# Substitutions in a minibinder against a Nocardia protein

The target was the pyridoxamine 5'-phosphate oxidase putative domain-containing protein from Nocardia.

Target sequence: MPANHASETRALSVEESLDLLHSVCFGRIAFSRHALPAIRPVRHTVVNGCIVIAADPAMIRTLHRQVVAYEVDTIDHQTTLGRCVIITGVADTVTDRQELAKYQAHLQPSAAQDNQLIVIDPDIITGIEYVGSNGA

Starting binder sequence: SETNLEKFTIENLIDMAGLAHSQLFGVSGKVNEELLARLEAVIRTGDRPAAIALVEDLLREIKKLQ

Folding the sequences together gives this model.
Amino acid sequence: MPANHASETRALSVEESLDLLHSVCFGRIAFSRHALPAIRPVRHTVVNGCIVIAADPAMIRTLHRQVVAYEVDTIDHQTTLGRCVIITGVADTVTDRQELAKYQAHLQPSAAQDNQLIVIDPDIITGIEYVGSNGA
Amino acid sequence: SETNLEKFTIENLIDMAGLAHSQLFGVSGKVNEELLARLEAVIRTGDRPAAIALVEDLLREIKKLQ
């Protein structure tokens, strides 16, 4: 039996993966602190190929200079088909006012006003597409 | 646009290698036992050159699938 009831999968190119990242504004950041895994849903935007997230002080303290994973997807909850992209990179804090201004020009005003920013520069990009079969 | 792995701490390299291994498994559907064994060794030894080589090899394997 081909696929033994698993959805068929296709690896996404880097370009397809980055297109998905650009097409959504919400994802999940995953990280580890002292071997304790954590996942937090967050809103993002993409600026110059980097993931930009407005962050509160607790998030800044946790994520600054940490290696993180960021997941975005368009998977349909009824069909379980769609695309998923995972990005690994280092989360860094932007506190310098000149650098903040570079990113703030691309953000919604409320997101940029009193928050610091976390920026993730993608180091490892993978994507997968779950394509349908008729239930095998 | 090559990542400069020399700037990362050993802790960051280990985290990066672990995440890259997970990403490779997610796309390929297969566990690469040799790369996993190397990850376990790097965790045990803290050998920084080995950690860098491991991340580079994981990236190479991922690129083969893209």
């Amino acid at each position: 039996m081909p696929a033994n009831h698993a959805s068929e999968t296709r690896a996404l190119s880097v370009e397809e993966s980055l297109d998905l990242l650009h097409s959504v504004c919400f994802g999940r950041i995953a990280f580890s602190r002292h071997a304790l895994p954590a996942i937090r849903p967050v809103r993002h935007t993409v600026v110059n190929g980097c993931i930009v997230i407005a962050a509160d002080p607790a998030m800044i303290r946790t994520l600054h200079r940490q290696v993180v994973a960021y997941e975005v997807d368009t998977i349909d909850h009824q069909t379980t088909l769609g695309r998923c992209v995972i990005i690994t990179g280092v989360a860094d804090t932007v506190t310098d006012r000149q650098e903040l201004a570079k990113y703030q020009a691309h953000l919604q005003p409320s997101a940029a006003q009193d928050n610091q920013l976390i920026v993730i520069d993608p180091d490892i990009i993978t994507g997968i597409e779950y394509v349908g079969s008729n239930g095998a | 646009s090559e990542t400069n792995l020399e700037k990362f701490t050993i802790e960051n390299l280990i985290d990066m290698a672990g995440l890259a291994h997970s990403q490779l498994f997610g796309v390929s559907g297969k566990v690469n036992e040799e790369l996993l064994a190397r990850l376990e060794a790097v965790i045990r030894t803290g050998d920084r050159p080995a950690a860098i080589a491991l991340v580079e090899d994981l990236l190479r394997e991922i690129k083969k699938l893209q």

All structures and changes in binding were computed predictions, not measurements.

## Design 1: L19F, G26M and L59R

Together, L19F, G26M and L59R ranked far higher than the starting binder and became the baseline. On the binder's first helix, Leu19 had touched target Ala69 and Thr88. The larger Phe19 kept both and also reached Ala30, Phe31, Val67 and Val68, a hydrophobic patch on the target's strands that suited an aromatic ring.

Binder Met26 lay against target Ile86, Thr126 and Ile128, where glycine had only grazed Ile128. On the third helix, Arg59 kept leucine's contact with target Ile124 and added a salt bridge to Asp123. Binder Ser1 also gained hydrogen bonds to target Asp121 and Pro122. This comparison could not divide the credit among the substitutions.

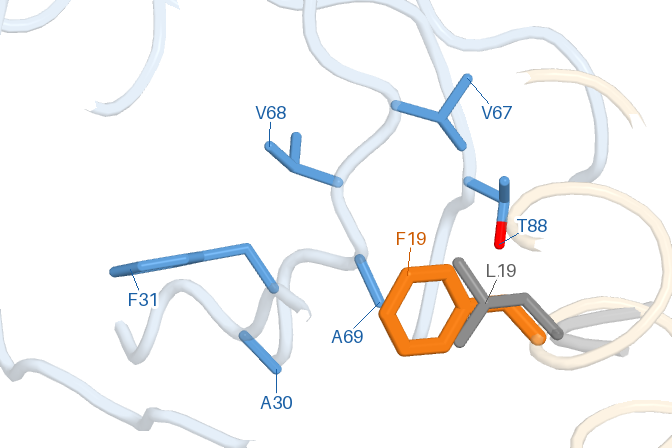
L19F beside target Ala30, Phe31, Val67, Val68, Ala69 and Thr88, with the old side chain gray, the new one orange and target residues blue. Only one of the repeated predictions is pictured each time, with dashes for its possible hydrogen bonds; a bond that most other predictions lack is treated as absent in the text.

## Design 2: Q23L, L65F and Q66W

The design with Q23L, L65F and Q66W was predicted to bind far more weakly. In the baseline, binder Gln23 hydrogen-bonded to target Thr88 and Thr126 and to the backbone of Ile86 and Ile124, while binder Gln66 bonded to the backbone of target Ile125. Leucine's side chain cannot make such bonds, a plausible cause of the drop. However, the variant could not be placed reliably on the target, so its contacts were unknown.

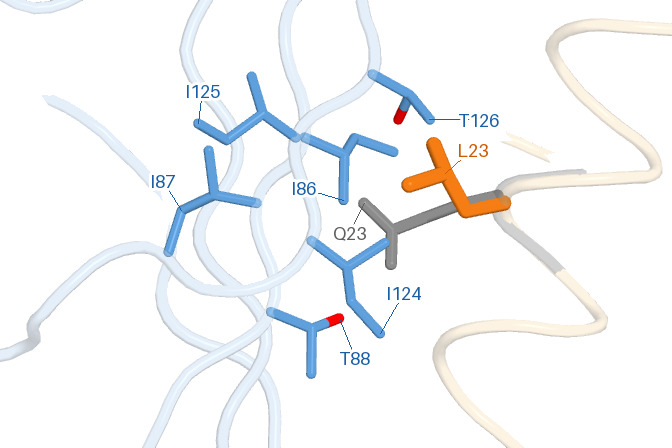
Q23L, laid onto the earlier design's pose, near target Ile86, Thr88, Ile124 and Thr126.

## Design 3: A20T, Q23R and Q66F

Combining A20T, Q23R and Q66F ranked far below the baseline. Binder Ala20 had rested against target Ile124, where a branched threonine may have fitted poorly, and both hydrogen-bonding glutamines were again replaced. No dependable binding arrangement emerged, leaving these explanations tentative.

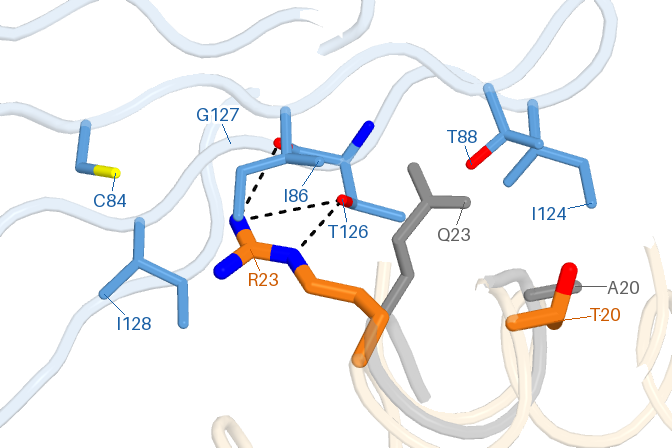
Q23R and A20T near target Ile86, Thr88, Ile124 and Thr126.

## Design 4: R59N

On its own, R59N was predicted to be deleterious. The short, neutral asparagine scarcely reached target Asp123 and Ile124, giving up arginine's salt bridge and packing. Binder Ser1 also lost its hydrogen bonds to the target. Position 59 therefore seemed to benefit from length and positive charge.

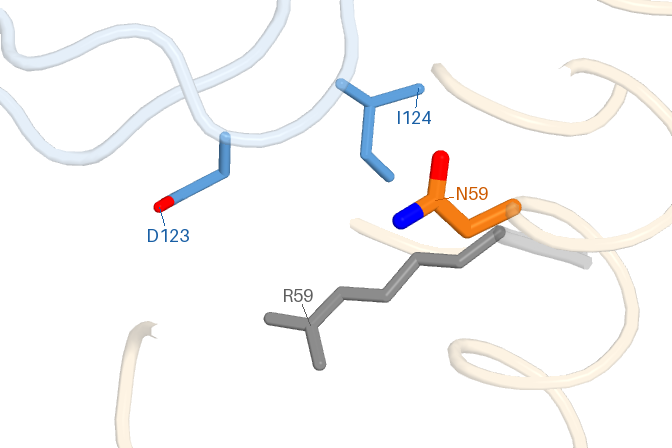
R59N beside target Asp123 and Ile124.

## Design 5: F8R and Q23R

Much weaker binding was predicted for F8R with Q23R. Binder Arg8 touched target Val90, as phenylalanine had. Binder Arg23 still lay against target Ile86 and Thr126 but made none of glutamine's hydrogen bonds. Glutamine's amide both donates and accepts such bonds, whereas arginine's longer side chain only donates. That mismatch was the likelier cause, although F8R was not tested alone.

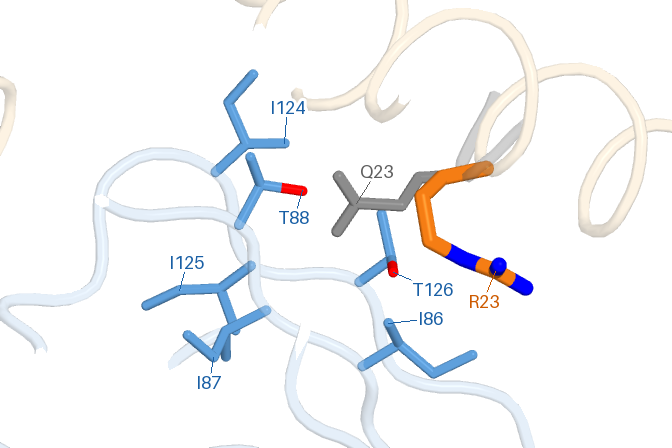
Q23R among target Ile86, Thr88, Ile124 and Thr126.

## Design 6: D15T and L65F

The pair D15T and L65F ranked higher and was carried into the baseline. Binder Thr15 touched target Val67, as aspartate had, and an uncharged side chain with a methyl group may have suited that nonpolar neighbor better. Binder Phe65 only brushed target Ala11 and Leu12. Elsewhere, binder Met16 and Ile62 gained contact with target Ile124, and binder Gln66 with target Val14. Either substitution could have been responsible.

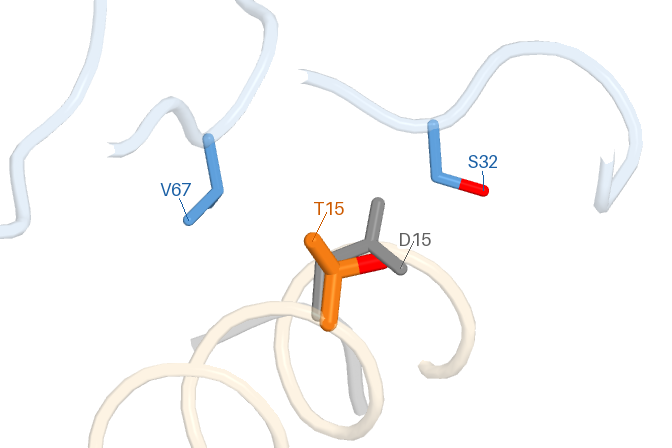
D15T beside target Ser32 and Val67.

## Design 7: N12W and R59Y

With N12W and R59Y, the binder ranked far lower. Its Trp12 spread across target Arg65, Val67 and Val90 but lost asparagine's hydrogen bond to the Arg65 backbone. Binder Tyr59 replaced the salt bridge to target Asp123 with a hydrogen bond, and the binder's N-terminus lost backbone hydrogen bonds. Added aromatic packing apparently did not repay these polar losses.

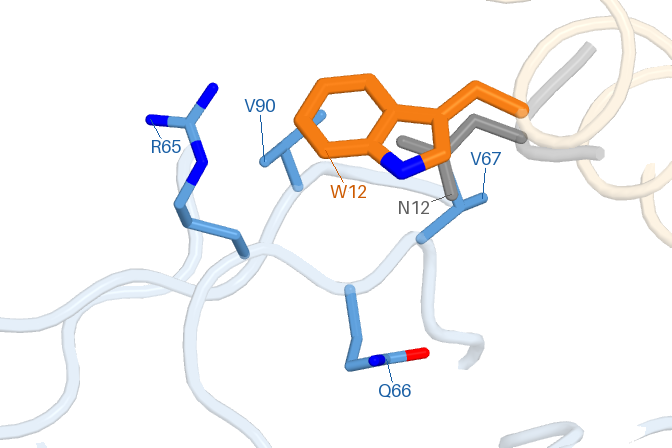
N12W beside target Arg65, Gln66, Val67 and Val90.

## Design 8: T15W

The T15W variant was predicted to bind more weakly. Binder Trp15 contacted target Ser32 instead of Val67, suggesting that the bulky ring could not occupy threonine's place. Binder Asn12 gained a hydrogen bond to the target's Val67 backbone, evidently without compensating.

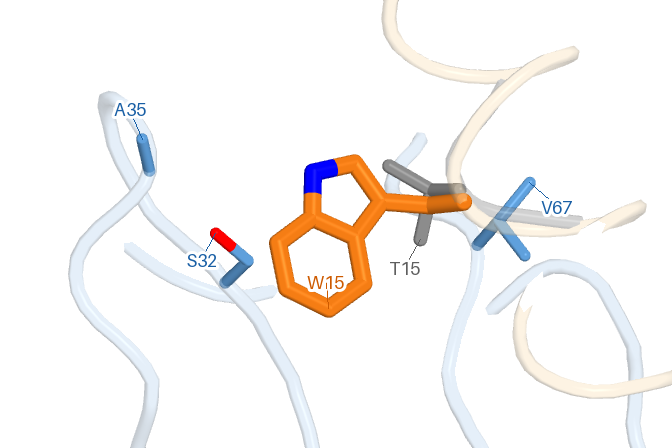
T15W near target Ser32, Ala35 and Val67.

## Design 9: M26Q

M26Q was predicted to be neutral, and the baseline kept methionine. Binder Gln26 preserved the packing against target Ile86 and Ile128 and hydrogen-bonded to Thr126. This site appeared to accept a polar side chain of similar length.

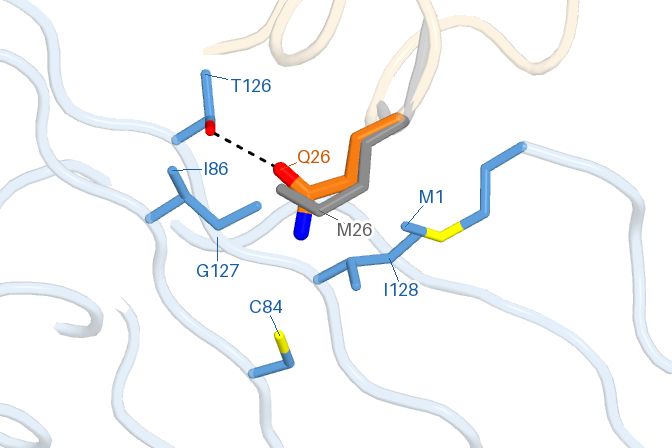
M26Q beside target Ile86, Thr126, Gly127 and Ile128.

## Design 10: M16R and M26D

M16R together with M26D was predicted to be strongly deleterious. Binder Arg16 kept contact with target Val67 and formed a salt bridge to Asp123, but lost methionine's packing against Ile124. Binder Asp26 hardly reached target Ile86 and Ile128. Placing charges beside these hydrophobic residues may have been costly at either position, and a new salt bridge did not guarantee a better design.

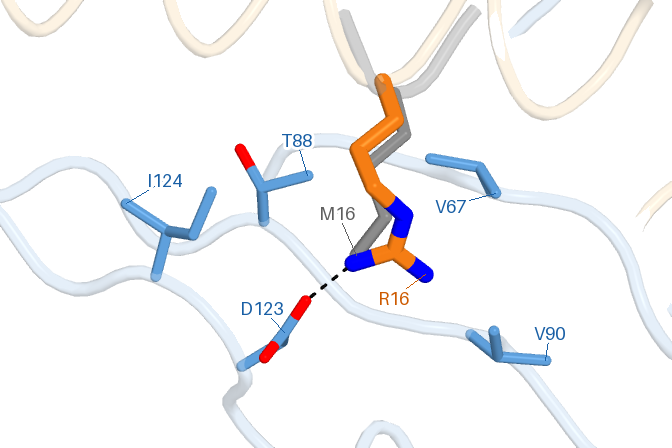
M16R among target Val67, Thr88, Val90, Asp123 and Ile124.

## Design 11: S1E

S1E left the ranking essentially unchanged and was not kept. Binder Glu1 lost serine's side-chain hydrogen bond to target Asp121 but retained the bonds from its own backbone to Asp121 and Pro122. Those need no particular side chain, which probably explained the tolerance.

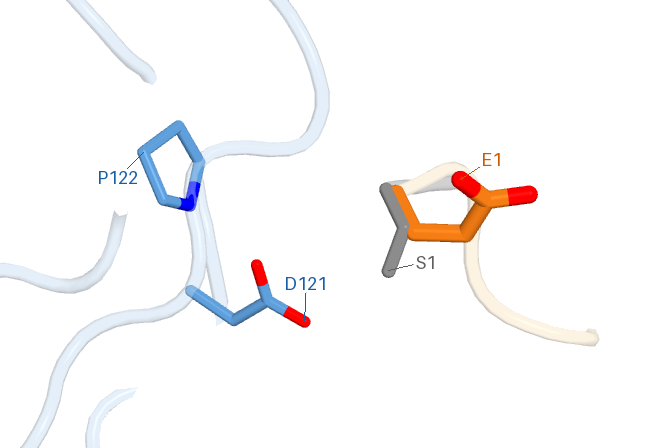
S1E beside target Asp121 and Pro122.

## Design 12: R59N and F65Y

A lower ranking followed R59N with F65Y. Binder Asn59 again gave up the salt bridge to target Asp123, and N-terminal hydrogen bonds disappeared too. Binder Tyr65, like phenylalanine, made only glancing contact with target Ala11 and Leu12. Given design 4, R59N was probably sufficient to explain the decline.

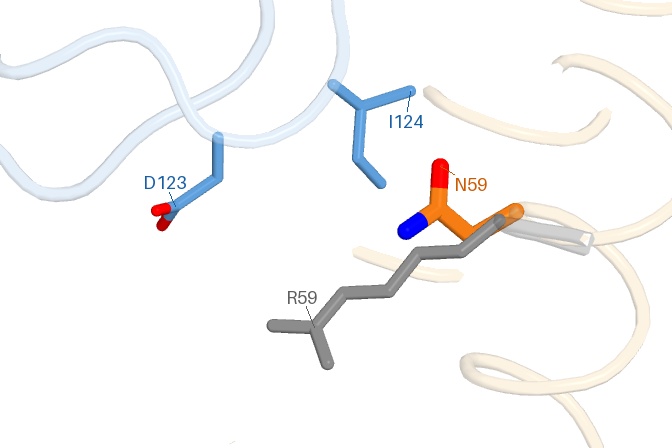
R59N near target Asp123 and Ile124.

## Design 13: E6D

The E6D design ranked about level with the baseline, which stayed unchanged. Neither glutamate nor aspartate at this binder loop position made lasting contact with the target, so shortening the side chain presumably disturbed little.

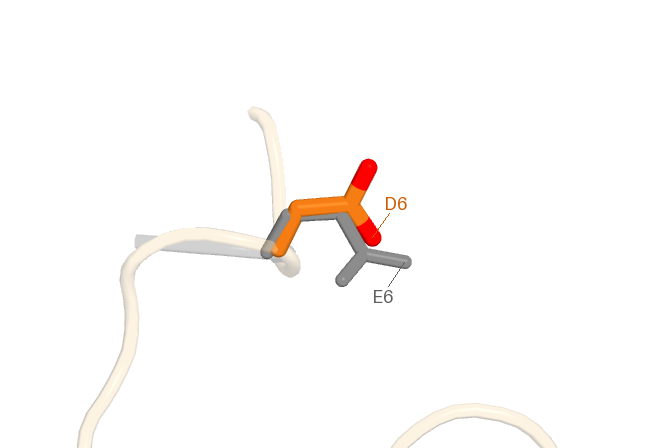
E6D, with no target residue close enough to be drawn.

## Design 14: F19I and V27F

Predicted binding became far weaker with F19I and V27F. Binder Ile19 kept only target Ala69 and Thr88, as the original leucine had, losing Ala30, Val67 and Val68. Binder Phe27 retained target Thr126 and added Ala11. The contacts pointed to the missing ring at position 19, in agreement with design 1, though neither design isolated it.

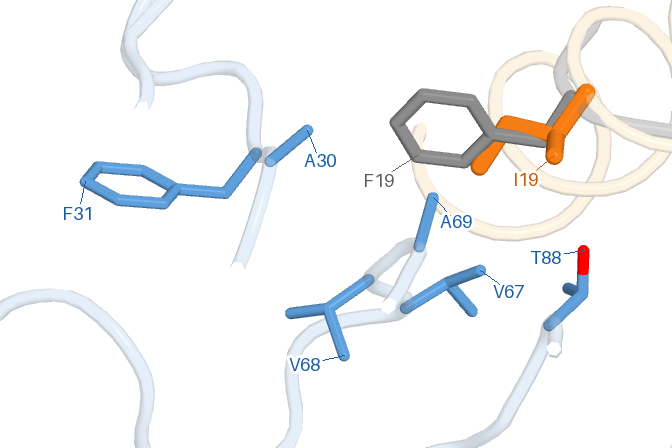
F19I beside target Ala30, Phe31, Val67, Val68, Ala69 and Thr88.

## Design 15: M26A

M26A was neutral in the predictions and was not carried forward. Alanine gave up nearly all of methionine's packing, while binder Val27 gained contact with target Ile128, perhaps compensating. Met26 thus seemed dispensable despite its contacts, suggesting that the gain in design 1 owed more to the other substitutions.

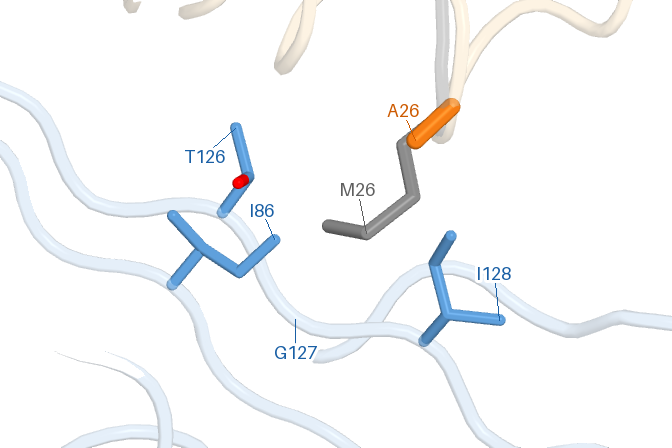
M26A near target Ile86, Thr126, Gly127 and Ile128.

## Design 16: F8L

The F8L variant was predicted to bind more tightly and became the baseline. In the binder's N-terminal loop, Phe8 had rested on target Val67 and Val90, which Leu8 only skimmed. Meanwhile, binder Thr3 reached target Val90, and binder Asn12 gained packing against target Gln66 and a hydrogen bond to the Val67 backbone. Binder Met16 lost contact with target Asp123 and Ile124. Leucine's own contacts did not explain the gain, but it may have let its neighbors settle closer.

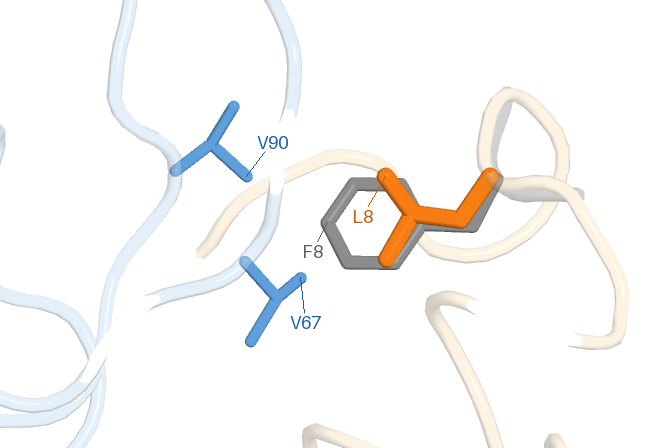
F8L beside target Val67 and Val90.

## The final design: F8L, D15T, L19F, G26M, L59R and L65F

Design 16 was the best overall. It ranked far higher than the start, and its interface was predicted with confidence.

Final binder sequence: SETNLEKLTIENLITMAGFAHSQLFMVSGKVNEELLARLEAVIRTGDRPAAIALVEDLRREIKKFQ

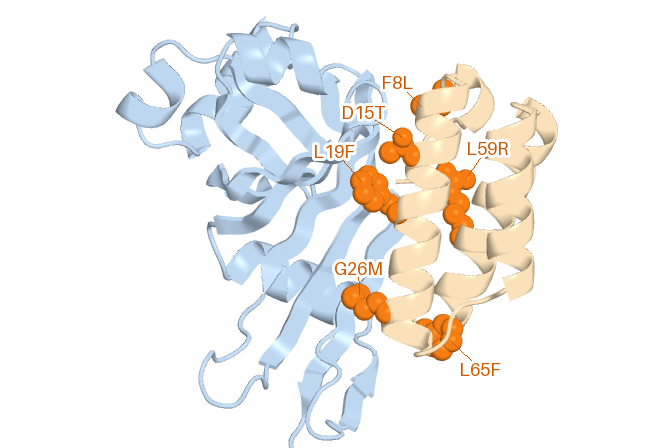
The final complex, with the target pale blue, the binder pale orange and side chains that differ from the start as orange spheres.

## What this target wanted from a binder

The predictions favored a first helix pairing an aromatic Phe19, over the target's patch around Ala30 and Ala69, with a hydrogen-bonding Gln23 beside target Thr88, Thr126 and the strand backbone. Both preferences were inferred from combined substitutions. A single substitution supported the long, positive Arg59 on the binder, which reached target Asp123 and Ile124.

Around target Val67, the favored binder had an amide at Asn12, a small uncharged Thr15, a nonpolar Met16 and leucine rather than phenylalanine at position 8. Binder positions 1 and 6 tolerated the changes tried, and position 26 accepted methionine, glutamine or alanine.

The predictions argued against replacing binder Phe19, Gln23 or Arg59, and against tryptophan at position 15. Less certainly, they disfavored tryptophan at position 12 and new charges at positions 16 and 26, beside the target's hydrophobic strand residues.